The target is an IS110 family transposase from Flavobacteriaceae, possibly just one domain of it. The binding site is a largely helical surface that mixes aromatic and charged side chains, and the binder is a helical miniprotein of 73 residues.

Target sequence: MKNEILKLSLGVDVSKETLAVCLCRLTARLTKEFEDPFEVSNDLSGFKKLVKWLLKNASSPEDIVVVMESTGIYHEALVYHLYGEGFPVSVMQSGRVKRYAQSLDQRSKTDALDSRMLAMLGCERELALWSHQIQYYVS

Starting binder: MTEEERQALREENREIFEEALAELREELERGISRKDLPRGARATLYTMIPQARQDGDPEAVELYTEETRELLN

Here is the predicted structure of the unmutated complex.
Amino acid sequence: MKNEILKLSLGVDVSKETLAVCLCRLTARLTKEFEDPFEVSNDLSGFKKLVKWLLKNASSPEDIVVVMESTGIYHEALVYHLYGEGFPVSVMQSGRVKRYAQSLDQRSKTDALDSRMLAMLGCERELALWSHQIQYYVS
Amino acid sequence: MTEEERQALREENREIFEEALAELREELERGISRKDLPRGARATLYTMIPQARQDGDPEAVELYTEETRELLN
């Protein structure tokens, strides 16, 4: 099929109380298509809603890379939840996100664009994936 | 938040963790392999660890980490 999807990436802009998310599809024609962004709560209820929505958009969790910026402690619960659901997750350092944003000339952009930019980054690059240390801890 | 409210939150979170743990144990008793366990319950176990950290509950962090490791490893 000429409009096959090569990659799915979810960008997540994490706040203390909310998650702003945007899904990007990279097509076989190398175009990027975006779903309208939306928000869920940054808690277990919001995570379950997000997962349900994501699985309407992909056959399995492994097909969607989730990209977010490290934001102190507020991203950790989501990262653990998505890991447990089987999603590949990349947690990026703020300096790298800032450099990427500067390459796109995002000097005057509002916070509403952060989830879209992270989704674009996940479609454009191979990112290091997060894994937790639980399976290495024996004591 | 009052100490009574904090304790009620800890108890509620413990119940959430214990319900997910019980679901997964039941599946294991039925012979389901760990890789085929319900992902939602598995995700709940993982989620409660950083949630306990954010709530300032280091005893829960330790307990949930050990219980999750023992079940899933």
């Amino acid at each position: 099929m000429k409009n096959e999807i090569l990659k799915l990436s979810l960008g997540v802009d994490v706040s203390k109380e909310t998650l702003a998310v945007c899904l990007c599809r990279l097509t076989a024609r190398l175009t990027k298509e975006f779903e309208d962004p939306f928000e869920v709560s940054n808690d277990l209820s919001g995570f379950k809603k997000l997962v349900k929505w994501l699985l309407k958009n992909a056959s399995s969790p492994e097909d969607i890379v989730v990209v977010m910026e490290s934001t102190g402690i507020y991203h950790e619960a989501l990262v653990y939840h998505l890991y447990g659901e089987g999603f590949p997750v990349s947690v990026m350092q703020s300096g790298r996100v800032k450099r990427y944003a500067q390459s796109l000339d995002q000097r005057s952009k509002t916070d509403a664009l952060d989830s879209r930019m992270l989704a674009m980054l996940g479609c454009e690059r191979e990112l290091a994936l997060w894994s937790h240390q639980i399976q290495y801890y024996v004591s | 938040m009052t100490e009574e409210e904090r304790q009620a939150l800890r108890e509620e979170n413990r119940e959430i963790f214990e319900e997910a743990l019980a679901e997964l144990r039941e599946e294991l008793e039925r012979g389901i392999s760990r890789k085929d366990l319900p992902r939602g319950a598995r995700a709940t176990l993982y989620t409660m660890i950083p949630q306990a950290r954010q709530d300032g509950d280091p005893e829960a962090v330790e307990l949930y980490t050990e219980e999750t490791r023992e079940l899933l490893n």

All structures here are computed, and every change in binding reflects how a prediction model rates the interface, with nothing measured.

The binder's second helix lies across the target's Y80, H81 and G84, with the acidic E62 and E85 toward one end and E76 toward the other. Each mutant is compared with the parent sequence, the best binder up to that point. Edits are always made in the binder.

## Positions 39 and 42

What follows from R to E at position 39 and R to N at position 42? The mutant is far less likely to bind, by the model, and finds no reliable placement. Binder R39 forms a salt bridge with target E62 and lies against P61 and E85, while binder R42 hydrogen-bonds to the backbone of target G84. A glutamate may be repelled here, and asparagine may be too short for that bond.

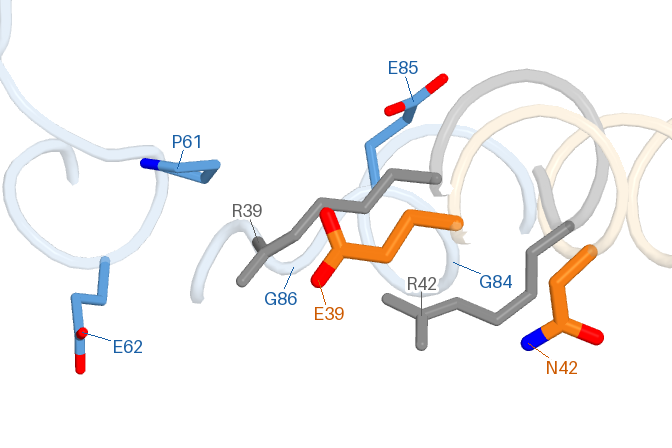
R to E at 39 and R to N at 42 near target E62, G84 and E85, with old side chains gray, new ones orange and target residues blue. Here and below, any dashes link polar atoms that lie close in one sampled model; the text follows the consensus of the predictions, so the two can differ.

## Positions 43, 53 and 69

How does the binder take A to L at position 43, R to L at 53 and R to V at 69? Predicted affinity is much lower, with no dependable pose. Binder A43 nestles against target H81, G84 and E85, where leucine may not fit. The edit at 53 also removes a salt bridge to target E76, whereas position 69 is peripheral.

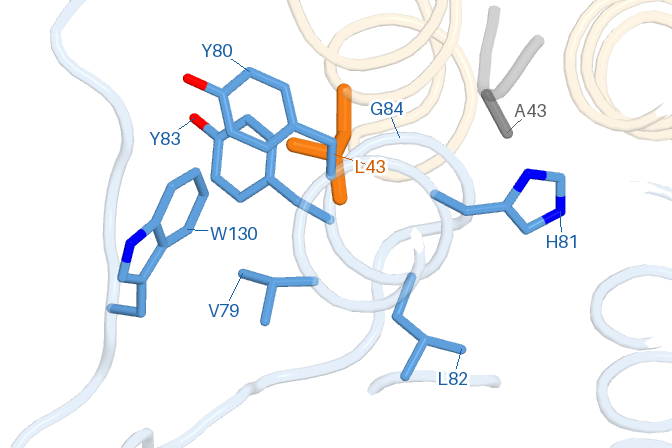
A to L at 43, overlaid on the parent pose by target Y80, H81 and G84.

## Positions 46 and 49

What about Y to K at position 46 with I to V at 49? The pair is predicted to destabilize the complex severely, leaving the pose uncertain. Binder Y46 rests on target Y80, Y83, G84 and H132, and binder I49 also covers Y80. Lysine and the shorter valine probably cover this aromatic patch poorly.

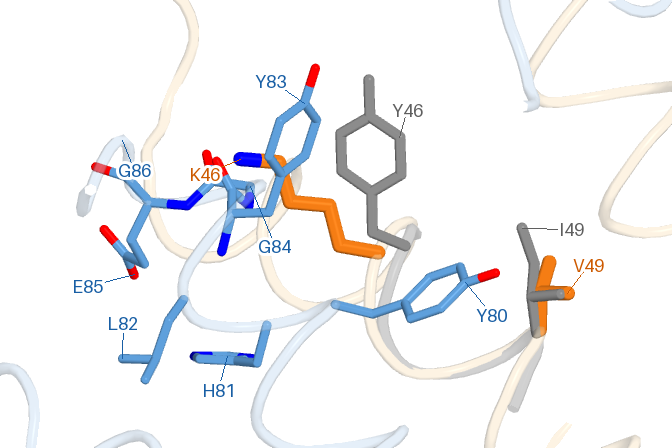
Y to K at 46 and I to V at 49, overlaid on the parent pose by target Y80, Y83 and G84.

## Positions 16, 43 and 50

How do I to M at position 16, A to V at 43 and P to K at 50 fare? This mutant is far inferior by the score, and the model cannot place it confidently. Binder I16 only grazes target L44, but A43 and P50 are central, the proline fitting against target E76, A77 and Y80. Larger side chains could crowd either spot.

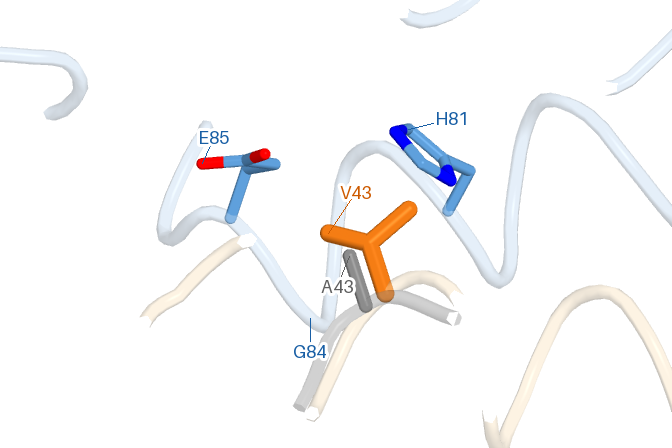
A to V at 43, overlaid on the parent pose by target H81, G84 and E85.

## Positions 40 and 43

What happens with G to L at position 40 and A to E at 43? The mutant is predicted to bind far more weakly, and in a different pose. Both positions leave target E85. Binder L40 now brushes target G72 and E76, while binder E43 touches W130 and hydrogen-bonds to H75, uncomfortably near the like-charged E76. The move suggests that the original site cannot accommodate the added bulk or charge.

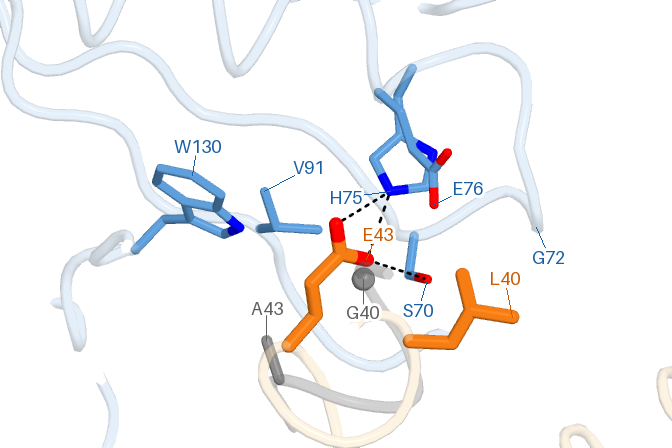
G to L at 40 and A to E at 43 near target H75, E76 and W130, with the old binder overlaid on the new pose.

## Positions 62, 65 and 69

Does it matter if the third helix takes E to R at position 62, T to S at 65 and R to E at 69? Predicted affinity is higher, and this mutant becomes the parent sequence. Contact with target I134 passes from binder position 65 to E69, position 62 remains off the interface, and binder Q54 stops packing against target I73. These shifts do not clearly explain the gain.

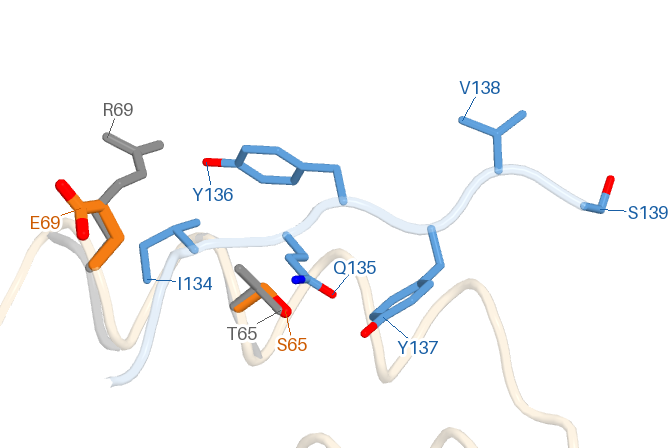
T to S at 65 and R to E at 69 beside target I134, Y137 and V138.

## Positions 22 and 29

What comes of A to E at position 22 and E to K at 29? Predicted affinity is about the same, so the parent sequence stays. Neither first-helix position holds a lasting contact with the target, before or after.

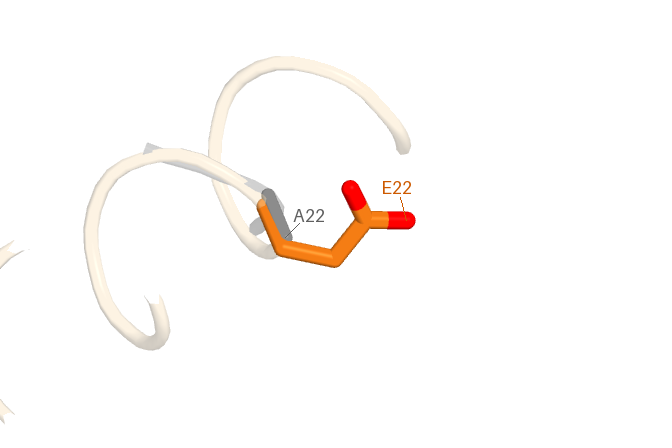
A to E at 22, with no target residue near enough to draw.

## Positions 39 and 53

How does R to Y at position 39 combine with R to G at 53? Binding becomes far less likely, by the model, and no clear pose emerges. The arginines that pair with target E62 and E76 are gone, and glycine may also loosen the helix.

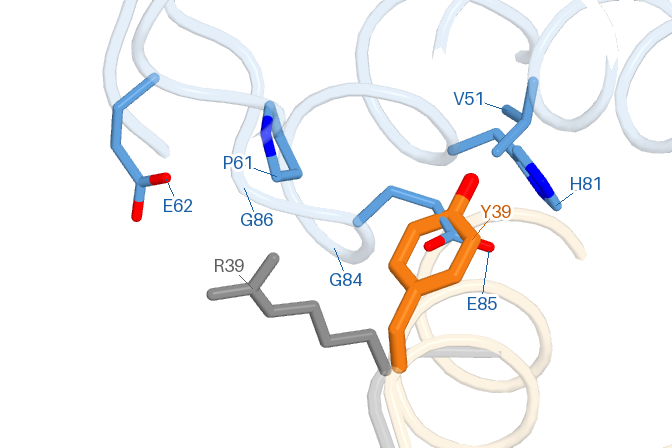
R to Y at 39, overlaid on the parent pose by target P61, E62 and E85.

## Positions 39 and 42 again

And R to W at position 39 with R to T at 42? These edits are predicted to destabilize the complex greatly, with no trustworthy placement. Tryptophan offers no charge to target E62 and E85, and threonine probably cannot reach the backbone of G84.

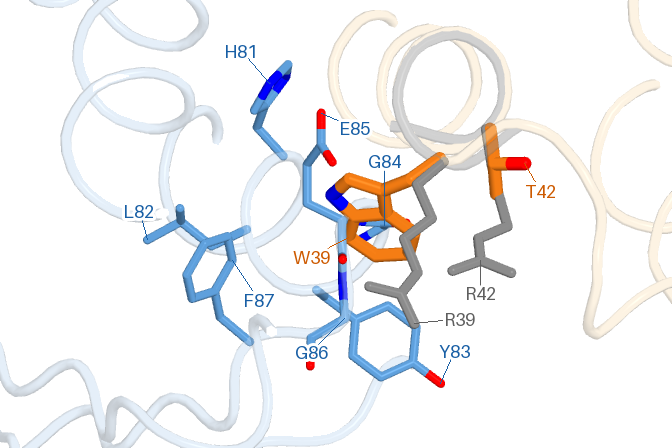
R to W at 39 and R to T at 42, overlaid on the parent pose by target G84 and E85.

## Positions 49, 53 and 65

What do I to L at position 49, R to W at 53 and S to D at 65 do? The mutant is predicted to bind much more weakly. Binder L49 leaves target Y80 and merely skims I134, while binder W53 and D65 find no stable partner. Binder Q54 packs on target I73 again, but the target's G84, H132 and I134 lose their contacts with binder R42, Y46 and E69, respectively. Losing the grip on target Y80 and E76 may unsettle the whole interface.

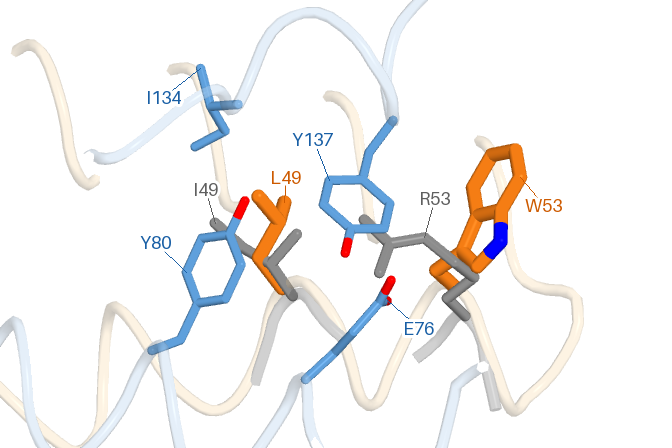
I to L at 49 and R to W at 53 near target E76, Y80 and I134.

## Positions 42 and 61

Where does R to N at position 42 with V to L at 61 lead? The result is far inferior by the score, with an unresolved pose. Binder V61 hardly reaches target Y137, so suspicion falls on R42 and its bond to the backbone of target G84.

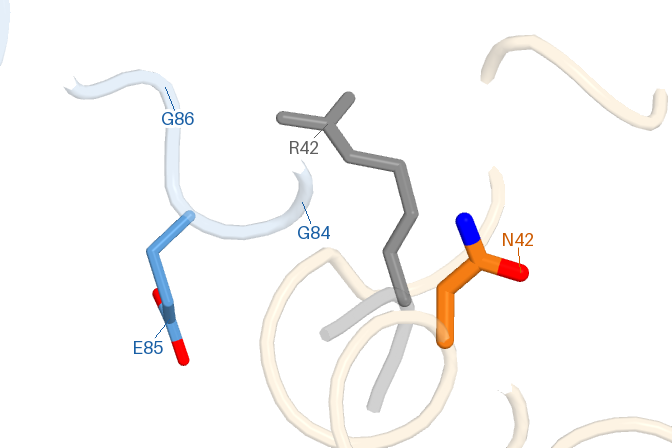
R to N at 42 beside target G84, E85 and G86.

## Positions 39 and 66

What is the effect of R to K at position 39 and E to D at 66? The mutant is about as likely to bind, by the model, and is not carried forward. Binder K39 still lies against target E85, though it leaves P61 and the salt bridge with E62. Binder position 66 loses a faint contact with target Y136, and Y46 leaves target H132. That salt bridge seems dispensable, at least while a positive charge remains nearby.

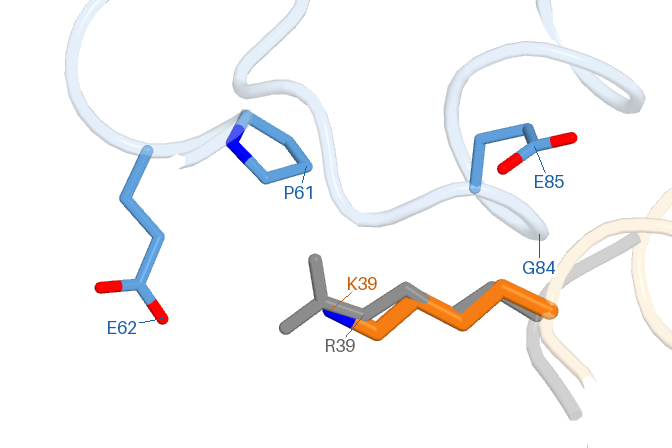
R to K at 39 beside target P61, E62 and E85.

## Positions 39 and 46

How does the complex respond to R to F at position 39 and Y to W at 46? Predicted affinity is far lower, and the placement is unreliable. Phenylalanine removes the positive charge by target E62 and E85, and tryptophan may be too broad for the tyrosine's seat on Y80 and Y83. Either could be responsible.

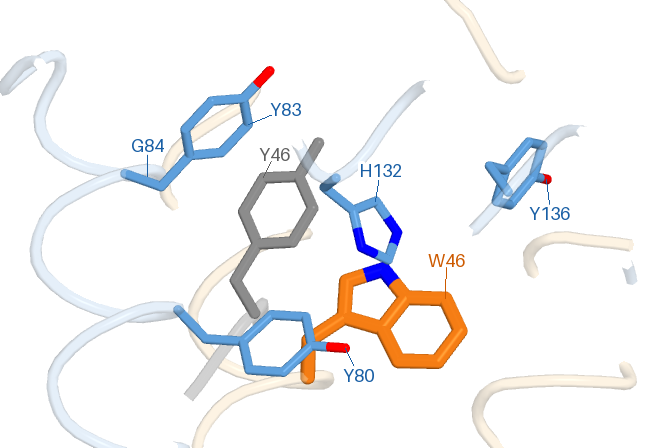
Y to W at 46 among target Y80, Y83 and H132.

## Positions 54 and 73

What changes with Q to A at position 54 and N to S at 73? The mutant is level with the parent sequence by the score and does not replace it. Alanine gives up Q54's hydrogen bond to the backbone of target I73, binder E69 leaves target I134, and the binder's last residue stays free. These edge contacts appear to contribute little.

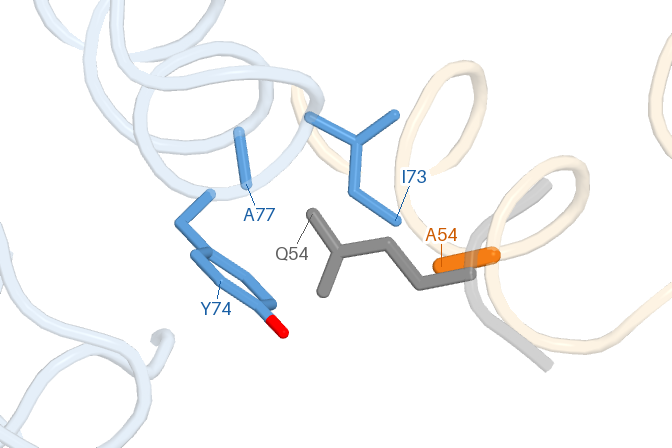
Q to A at 54 near target I73, Y74 and A77.

## Positions 42 and 66

What if R to N at position 42 accompanies E to D at 66? Predicted binding is much weaker, with no convincing pose. The edit at 66 was tolerated alongside K39, which points to the loss of binder R42 and its hydrogen bond to target G84 as the likely cause.

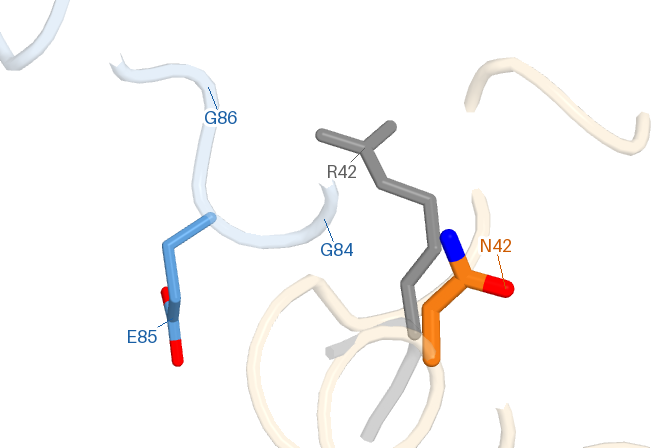
R to N at 42 next to target G84, E85 and G86.

## Positions 44 and 51

What results from T to D at position 44 and Q to L at 51? The pair is predicted to stabilize the complex, and the mutant becomes the parent sequence. Binder T44 only brushes target L44 and K48, whereas D44 forms a salt bridge with K48. Binder L51 packs against target A77, where glutamine had no lasting contact. Matching charge and added nonpolar contact could both help, though their shares are unknown.

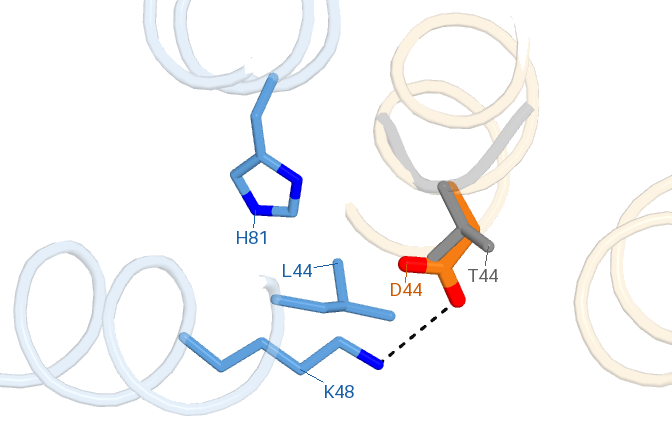
T to D at 44 beside target L44, K48 and H81.

## What this target wants

The best design carries R62, S65, E69, D44 and L51. It has a confidently modelled interface and is predicted to bind far more tightly than the starting binder.

Final binder: MTEEERQALREENREIFEEALAELREELERGISRKDLPRGARADLYTMIPLARQDGDPEAVRLYSEETEELLN

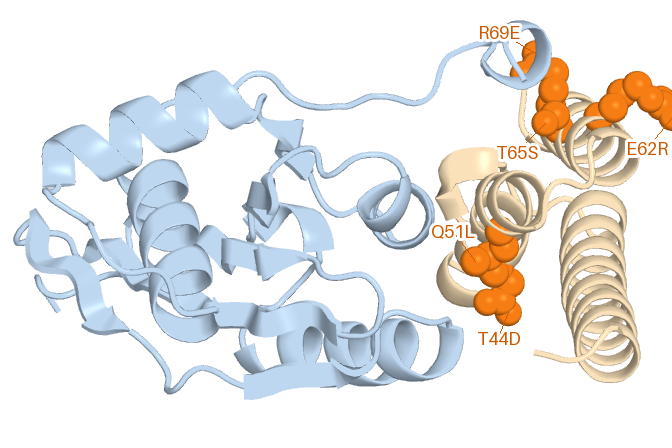
The final complex, with the target pale blue, the binder pale orange and side chains that differ from the start as orange spheres.

The predictions favor an interface carried by the binder's second helix, though every edit was tested in combination. Its center keeps a small A43 against target H81 and G84, T47 hydrogen-bonded to target H81, and Y46, I49 and P50 around target Y80. Around that core, they favor arginine or lysine at 39 near target E85, arginine at 42 for the G84 backbone, and arginine at 53 for E76. An aspartate at 44 facing target K48, together with leucine at 51 on target A77, improves predicted binding.

Binder positions 22, 29, 54, 66 and 73 appear tolerant. The predictions argue against acidic or aromatic residues at 39, shorter side chains at 42, anything larger than alanine at 43, replacing Y46, and removing the positive charge at 53.